Student: The target is a secreted protein from Sphingomonadales: MSRAMNLALPEAEVKQICLSQGVSISAIEPLHSGGTRLICTTPAGAEEMRLRLRSHIIDGAVTRHRFYRPPGAQGGY

The starting antibody Fv, with VH and VL each numbered sequentially, is: VH: QITLKESGPTLVKPTQTLTLTCTVSGFSLTRNIVNWIRQPPGKALEWLGVIGLVGRTHYNAAFMSRLTITKDNSKNQVVLTMNNMDPVDTATYYCARENLFTPVNGLDYWGQGTLVTVSS VL: DIQMTQSPSSLSASVGDRVTITCKASQDIRKYLAWYQQKPGKAPKLLIYDATSRVTGVPDRFSGSGYGTDFTFTISSLQPEDIATYFCQQLYSVRSTFGQGTKLEIK

Computed backbone of the complex, before any changes:
Amino acid sequence: MSRAMNLALPEAEVKQICLSQGVSISAIEPLHSGGTRLICTTPAGAEEMRLRLRSHIIDGAVTRHRFYRPPGAQGGY
Amino acid sequence: QITLKESGPTLVKPTQTLTLTCTVSGFSLTRNIVNWIRQPPGKALEWLGVIGLVGRTHYNAAFMSRLTITKDNSKNQVVLTMNNMDPVDTATYYCARENLFTPVNGLDYWGQGTLVTVSS
Amino acid sequence: DIQMTQSPSSLSASVGDRVTITCKASQDIRKYLAWYQQKPGKAPKLLIYDATSRVTGVPDRFSGSGYGTDFTFTISSLQPEDIATYFCQQLYSVRSTFGQGTKLEIK
């Protein structure tokens, strides 16, 4: 299960929502195109955050790869 | 006291545009998202769309060509606009809150609803 | 879109009876299902979220169960004030959907 997601939300809001849901963050960084990249510590935490933030998901591993290839703005590896 | 209240016209003619305003109190639109739902008389609830914290919208596929949701955080208002109304669009229209900062995953507060009748 | 099929469409029961309503999703939605009560002439009220979690203040006679595609809502001992239509809603997809509702009457 992927632990990563891209969100149409400011980093500060993402941090606060994770805190309020008791979800641990492994990595968090701004996206070049706007929004936030979030990597949760566990796959279960990521599933909860995808549900909670489903209205704010930037869908598109394809969109990300096309824009950020090869030096992409992906912080975590 | 958390409240939502729908306001706007109760009678609309076919082909006209419906505009409904959801006025919220007791919470901030910067920390809560708002859904629109409708219910034809005696029928099921039908989800119309949602507007997120930063204004990103998602719509029911059946309505996305004629539906627009906007908001003004400072006025505590969320606005539904629906073009080209038809008698089948006669329904009670609700706005409802979803709070991303609590464990509750659902529409925890609803407005009282407003009946919109579409007829000649 | 994810379809939610609710059964029965209506039922009649006596005070004190155990009432069971089911909701079936057209695909796996995990636990992400809510139950609402709508009394005549009123807006829906959220009772259960995440399939099994009661909202604070909801009486213990209301419960939910299920995971994946098959979900059950139960009223353990029906009360006169429970006359309502009950709806399920999936919140797994951003394009949420409701079941068609179950109208509950008391004999």

Tutor: Every structure and every effect on binding here is a computed prediction, not a measurement.

Student: Sort VH R56W, F101M and N105E, made together, into one of three bins: stronger binder, weaker binder, or no change.

Tutor: Predicted to be a far weaker binder. Originally, VH Arg56 hydrogen-bonds to the backbone of target His56 and Ile57, VH Phe101 rests against target Gln16 and Ile17, and VH Asn105 grazes target Arg52 and Arg54. The mutant cannot be placed reliably, so contacts cannot identify a culprit. The start remains the running best.

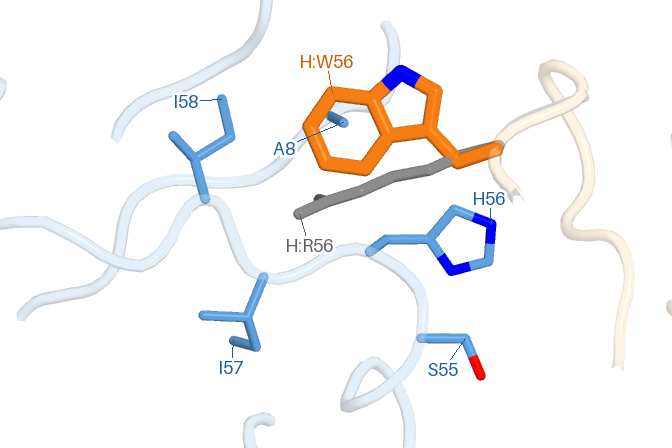
VH R56W overlaid on the earlier pose, with the old side chain gray, the new one orange, and target residues including His56 and Ile57 blue. In every panel, a dashed line is a polar contact in that particular model; the discussion ignores those that don't recur across predictions.

Student: Tell me whether VH L100T with N105P affects binding.

Tutor: It seems to: predicted binding weakens greatly, and neither is kept. VH Leu100 lies against target Ile17, but the mutant has no dependable pose to compare. Threonine offers less hydrophobic surface and proline constrains the loop, so either could be responsible.

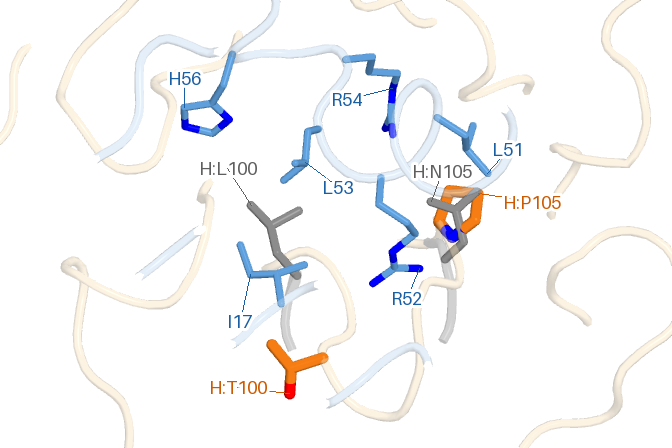
VH L100T and N105P overlaid on the earlier pose, near target Ile17, Arg52 and Arg54.

Student: Does combining VH R56I, N99W and P103K favour binding or disfavour it?

Tutor: Favours it, as modelled, making this the running best. VH Ile56 and Lys103 lose their predecessors' hydrogen bonds, while VH Trp99 keeps a backbone bond to target Arg52. The gains lie elsewhere: VH Arg31 forms a salt bridge with target Glu13, VH Phe101 also meets that glutamate, and VH Leu100 reaches target Arg52. The loops may settle differently, but no single substitution can take the credit.

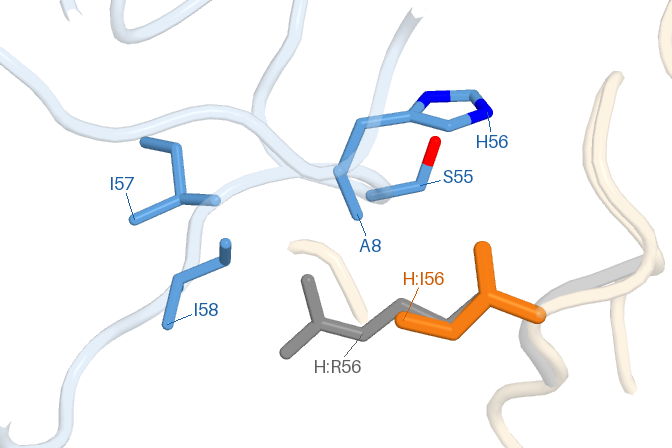
VH R56I beside target Ala8, Ser55 and His56.

Student: Which bin takes VH I56M with VL Y32R: stronger, weaker or unchanged?

Tutor: Stronger, by prediction, so both carry forward. VH Met56 nestles against target His56, which isoleucine only brushes. VL Arg32 stays against target Leu51 and bonds to its backbone, replacing tyrosine's bond to target Glu48. These gains may outweigh the like charge of nearby target Arg54 and a lost salt bridge between VL Lys31 and target Glu48.

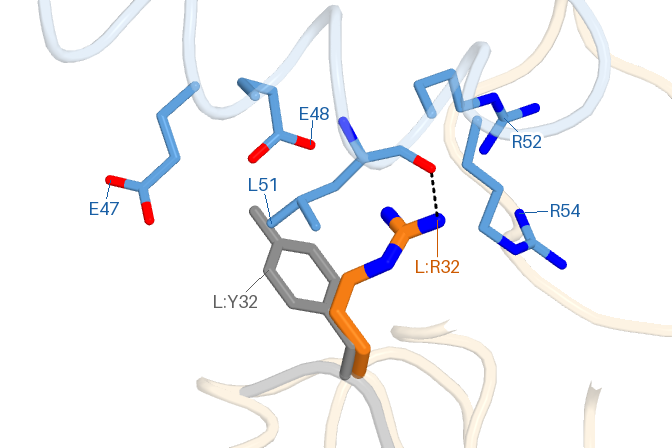
VL Y32R among target Glu48, Leu51 and Arg54.

Student: Does VH I33D affect how the antibody binds?

Tutor: It seems to: computed binding improves, and it joins the running best. In CDR-H1, isoleucine simply leans on target His56, whereas aspartate hydrogen-bonds to it. VH Leu100 also gains contact with that histidine, though VH Leu53 loses its backbone bond there. A polar partner probably suits the imidazole ring better.

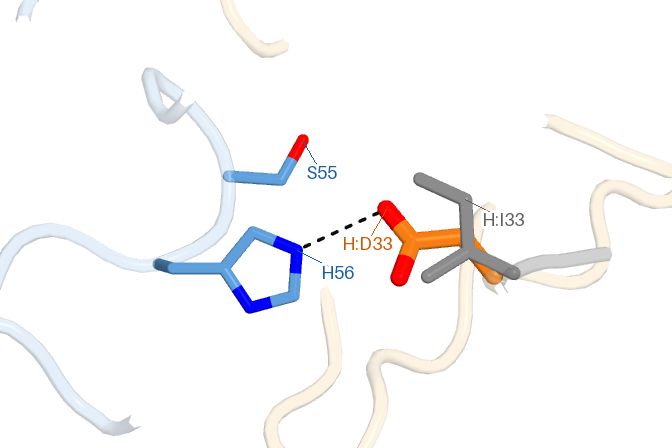
VH I33D beside target Ser55 and His56.

Student: Is VH F101Y favourable or unfavourable?

Tutor: Neither, the prediction suggests, so phenylalanine stays. Both rings lie across target Glu13, Gln16 and Ile17 in a helix. Tyrosine adds a hydrogen bond to that glutamate, perhaps only repaying the cost of taking the polar groups out of water.

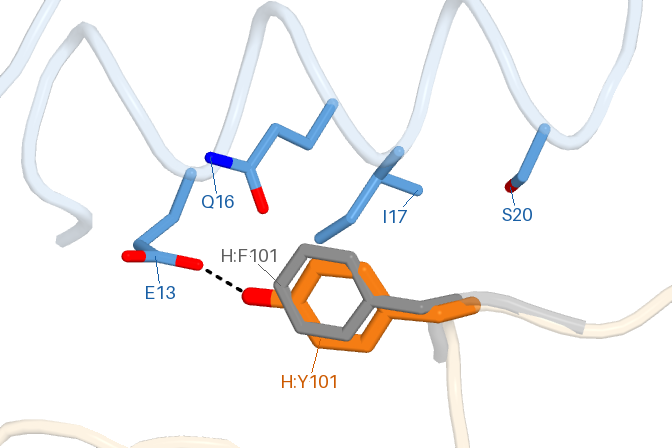
VH F101Y against target Glu13, Gln16 and Ile17.

Student: How would you sort VL L91V with Y92H: stronger, weaker or no change?

Tutor: No predicted change, and neither is adopted. In CDR-L3, VL Val91 loses leucine's packing against target Arg54 but keeps the backbone bond, while VL His92 covers target Leu51 as tyrosine does. A new bond from VH Asn105 to target Arg52 may help offset the loss.

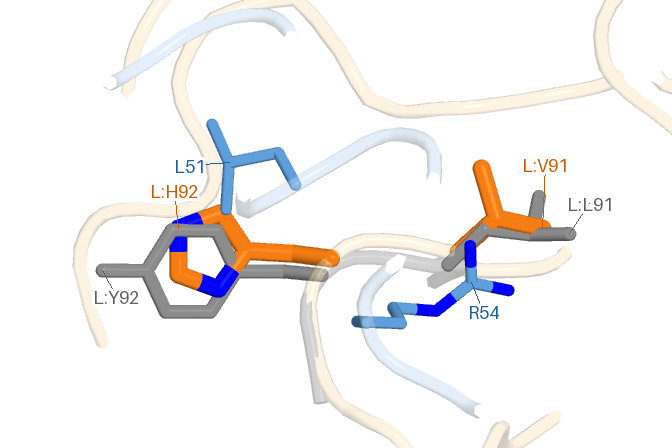
VL L91V and Y92H near target Leu51 and Arg54.

Student: Tell me whether VH L53F makes a difference.

Tutor: It doesn't appear to in the predictions, so leucine remains. This CDR-H2 residue touches target Leu9 and His56, and phenylalanine extends to target Glu13 and Ile17. However, VH Leu100 loses contact with target His56, so the ring may merely redistribute the packing.

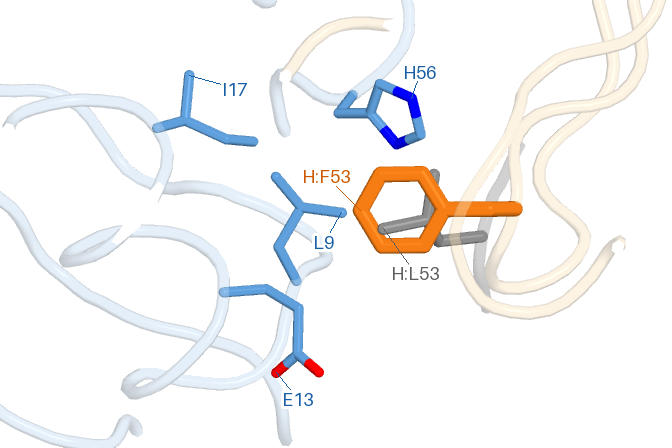
VH L53F among target Leu9, Glu13, Ile17 and His56.

Student: Does VL K31N favour binding or disfavour it?

Tutor: Neither, as computed, and the running best stands. VL Lys31 only skims target Glu48 in this design, and asparagine makes no consistent contact. With the salt bridge already gone, there is presumably little to lose.

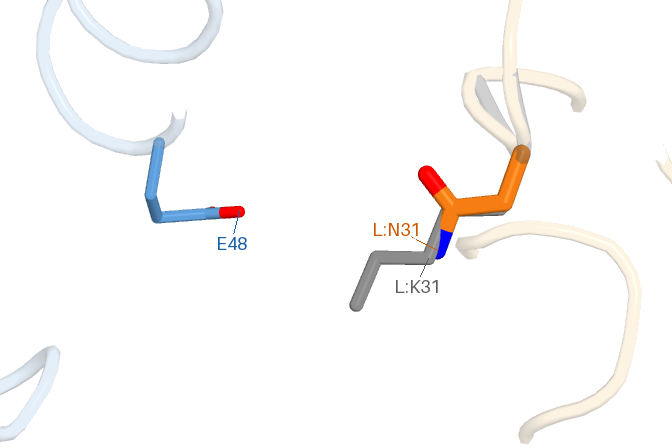
VL K31N near target Glu48.

Student: Sort VH R31K and K103T with VL L91Y: stronger, weaker or unchanged?

Tutor: A weaker binder is predicted, so all are dropped. VH Lys31 preserves the salt bridge to target Glu13 but lacks arginine's bond to target Gln16. VL Tyr91 retains leucine's contacts with target Arg54, although VL Ser93 loses its backbone bond there. These losses may outweigh gains such as a backbone bond from VH Thr103 to target Arg52, but the substitutions' effects cannot be separated.

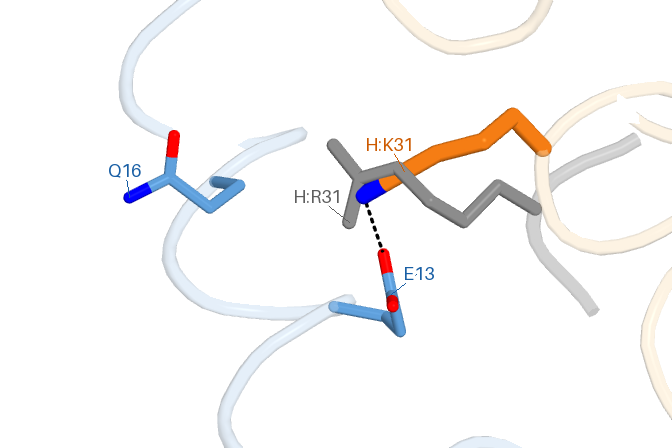
VH R31K beside target Glu13 and Gln16.

Student: Do VH R31W and N105D with VL Y92W affect binding?

Tutor: They seem to: modelled binding weakens, leaving the running best in place. VH Trp31 hydrogen-bonds to target Glu13 but gives up the salt bridge and the bond to target Gln16. VH Asp105 turns a glancing contact with target Arg52 into a salt bridge, and VL Trp92 stays on target Leu51. Losing VH Arg31 is a plausible cause, shared with the previous mutant but isolated in neither.

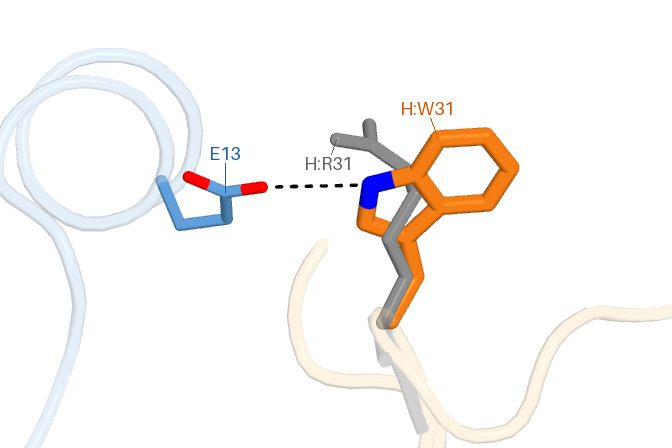
VH R31W beside target Glu13, with the old binder overlaid on the new pose.

Student: Do VH L100Y and K103H with VL Y92N help binding or hinder it?

Tutor: They are predicted to hinder it severely, and none is kept. VH Tyr100 retains leucine's contacts with target Ile17 and His56 and adds others, including a hydrogen bond to target Ser55. VH His103 remains peripheral. Meanwhile, VL Asn92 largely lets go of target Leu51, and VH Phe101 comes off target Glu13. Lost packing may matter, but the contacts don't readily explain so large a drop.

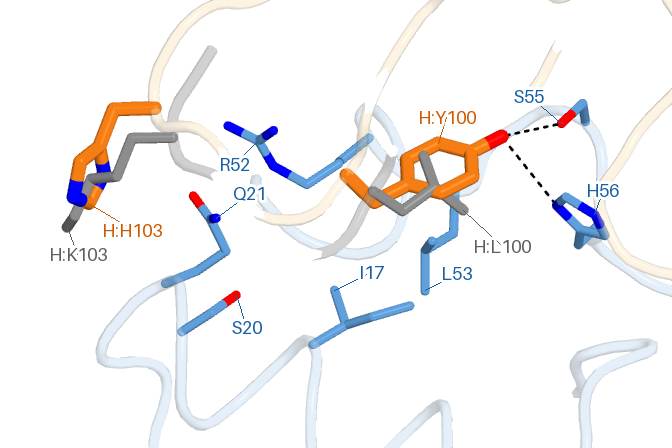
VH L100Y and K103H near target Ile17, Gln21, Arg52 and His56.

Student: Where does VH L53H with H58N belong: stronger, weaker or no change?

Tutor: Far weaker, by prediction, so the running best holds. VH His53 keeps leucine's packing partners and adds a bond to target Glu13. VH His58 sits against target Ser55 and bonds to its backbone, whereas asparagine hardly reaches it. Either losing that anchor or putting a polar ring beside target Leu9 could be costly.

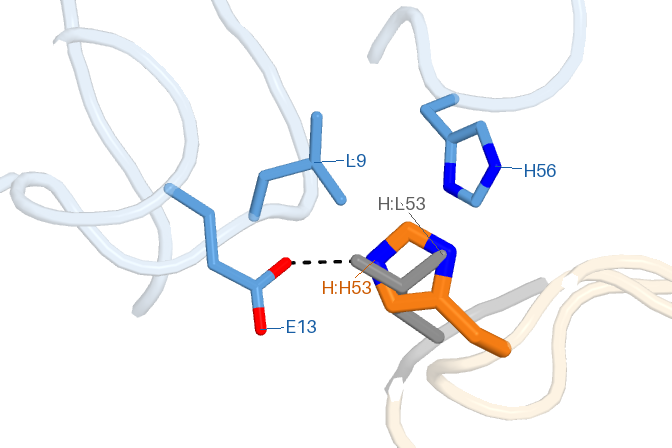
VH L53H among target Leu9, Glu13 and His56.

Student: Tell me whether VH M56R alters binding.

Tutor: It doesn't appear to alter predicted binding, so methionine stays. Both side chains lie against target Ala8 and His56, and arginine adds bonds to the backbone of target Ser55, His56 and Ile57. Those may be offset by the cost of burying charge, or by packing lost at VH Val54 and Leu100.

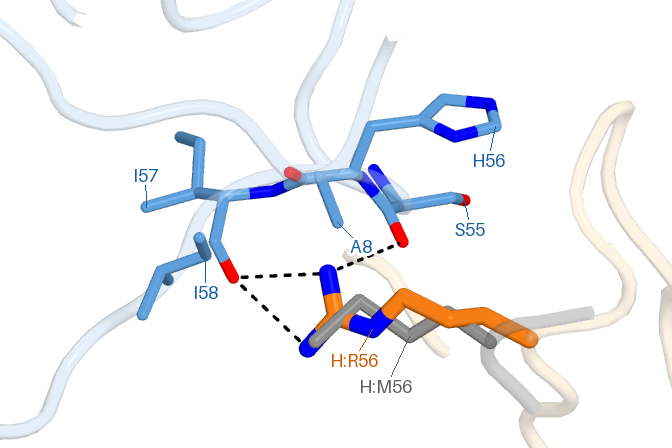
VH M56R beside target Ala8, Ser55, His56 and Ile57.

Student: Does VH K103H favour binding or disfavour it?

Tutor: Neither, in the predictions, and lysine is retained. It only brushes target Ser20, Gln21 and Arg52, while histidine gains a backbone bond to that arginine. This tolerance suggests that the earlier drop with VH L100Y and VL Y92N comes from those substitutions or from the combination.

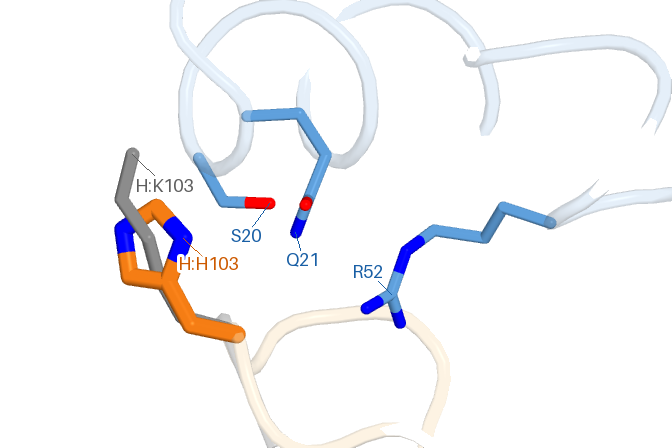
VH K103H near target Ser20, Gln21 and Arg52.

Student: Which bin fits VH K103R with VL S93K: stronger, weaker or no change?

Tutor: No change is expected, and neither carries forward. VH Arg103 reaches further than lysine, resting on target Gln21 and bonding to its backbone, without evident benefit. VL Lys93 keeps serine's backbone bond to target Arg54, which probably depends little on the side chain.

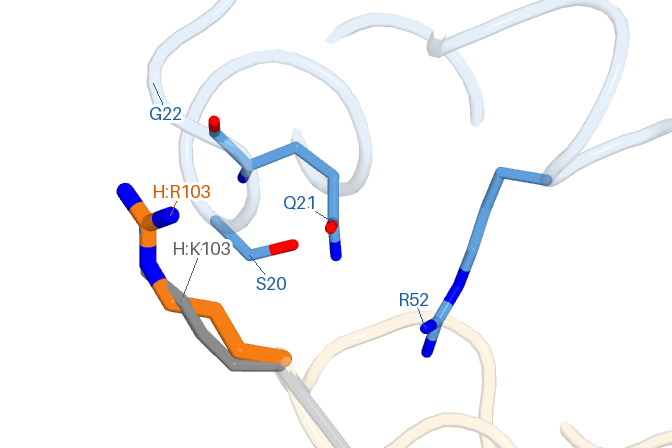
VH K103R near target Ser20, Gln21 and Arg52.

Student: Which design is best overall?

Tutor: The one carrying VH I33D, R56M, N99W and P103K with VL Y32R. It has a confidently modelled interface and is predicted to bind far better than the start: VH: QITLKESGPTLVKPTQTLTLTCTVSGFSLTRNDVNWIRQPPGKALEWLGVIGLVGMTHYNAAFMSRLTITKDNSKNQVVLTMNNMDPVDTATYYCAREWLFTKVNGLDYWGQGTLVTVSS VL: DIQMTQSPSSLSASVGDRVTITCKASQDIRKRLAWYQQKPGKAPKLLIYDATSRVTGVPDRFSGSGYGTDFTFTISSLQPEDIATYFCQQLYSVRSTFGQGTKLEIK

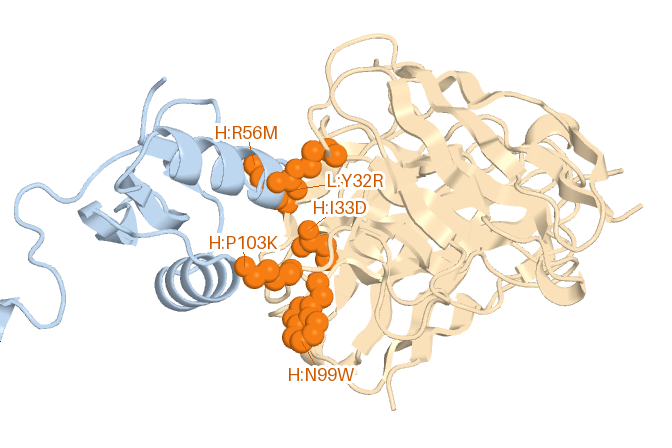
The final complex, with the target pale blue, the binder pale orange and side chains differing from the start as orange spheres.

Student: What does this target want from a binder?

Tutor: The predictions favour surrounding target His56 with a polar partner, VH Asp33, and hydrophobic side chains at VH Leu53 and Leu100. That aspartate is the only improvement shown on its own. Nearby, VH position 56 accepts a long, flexible methionine or arginine.

On the target helix bearing Glu13, Gln16 and Ile17, they favour VH Arg31 and either phenylalanine or tyrosine at VH position 101. The best design also keeps VH His58 on target Ser55, VL Arg32 and Tyr92 on target Leu51, and salt bridges from VH Glu98 to target Arg54 and VL Arg30 to target Glu47, though those bridges go untested.

They argue against replacing VH Arg31, His58 or Leu100, or shrinking VL Tyr92 to asparagine, and every mutant altering VH Asn105 also fares worse. Each of these warnings rests on combined substitutions. VH position 103 and VL position 31 appear tolerant, and an extra hydrogen bond alone is no reason to expect tighter binding.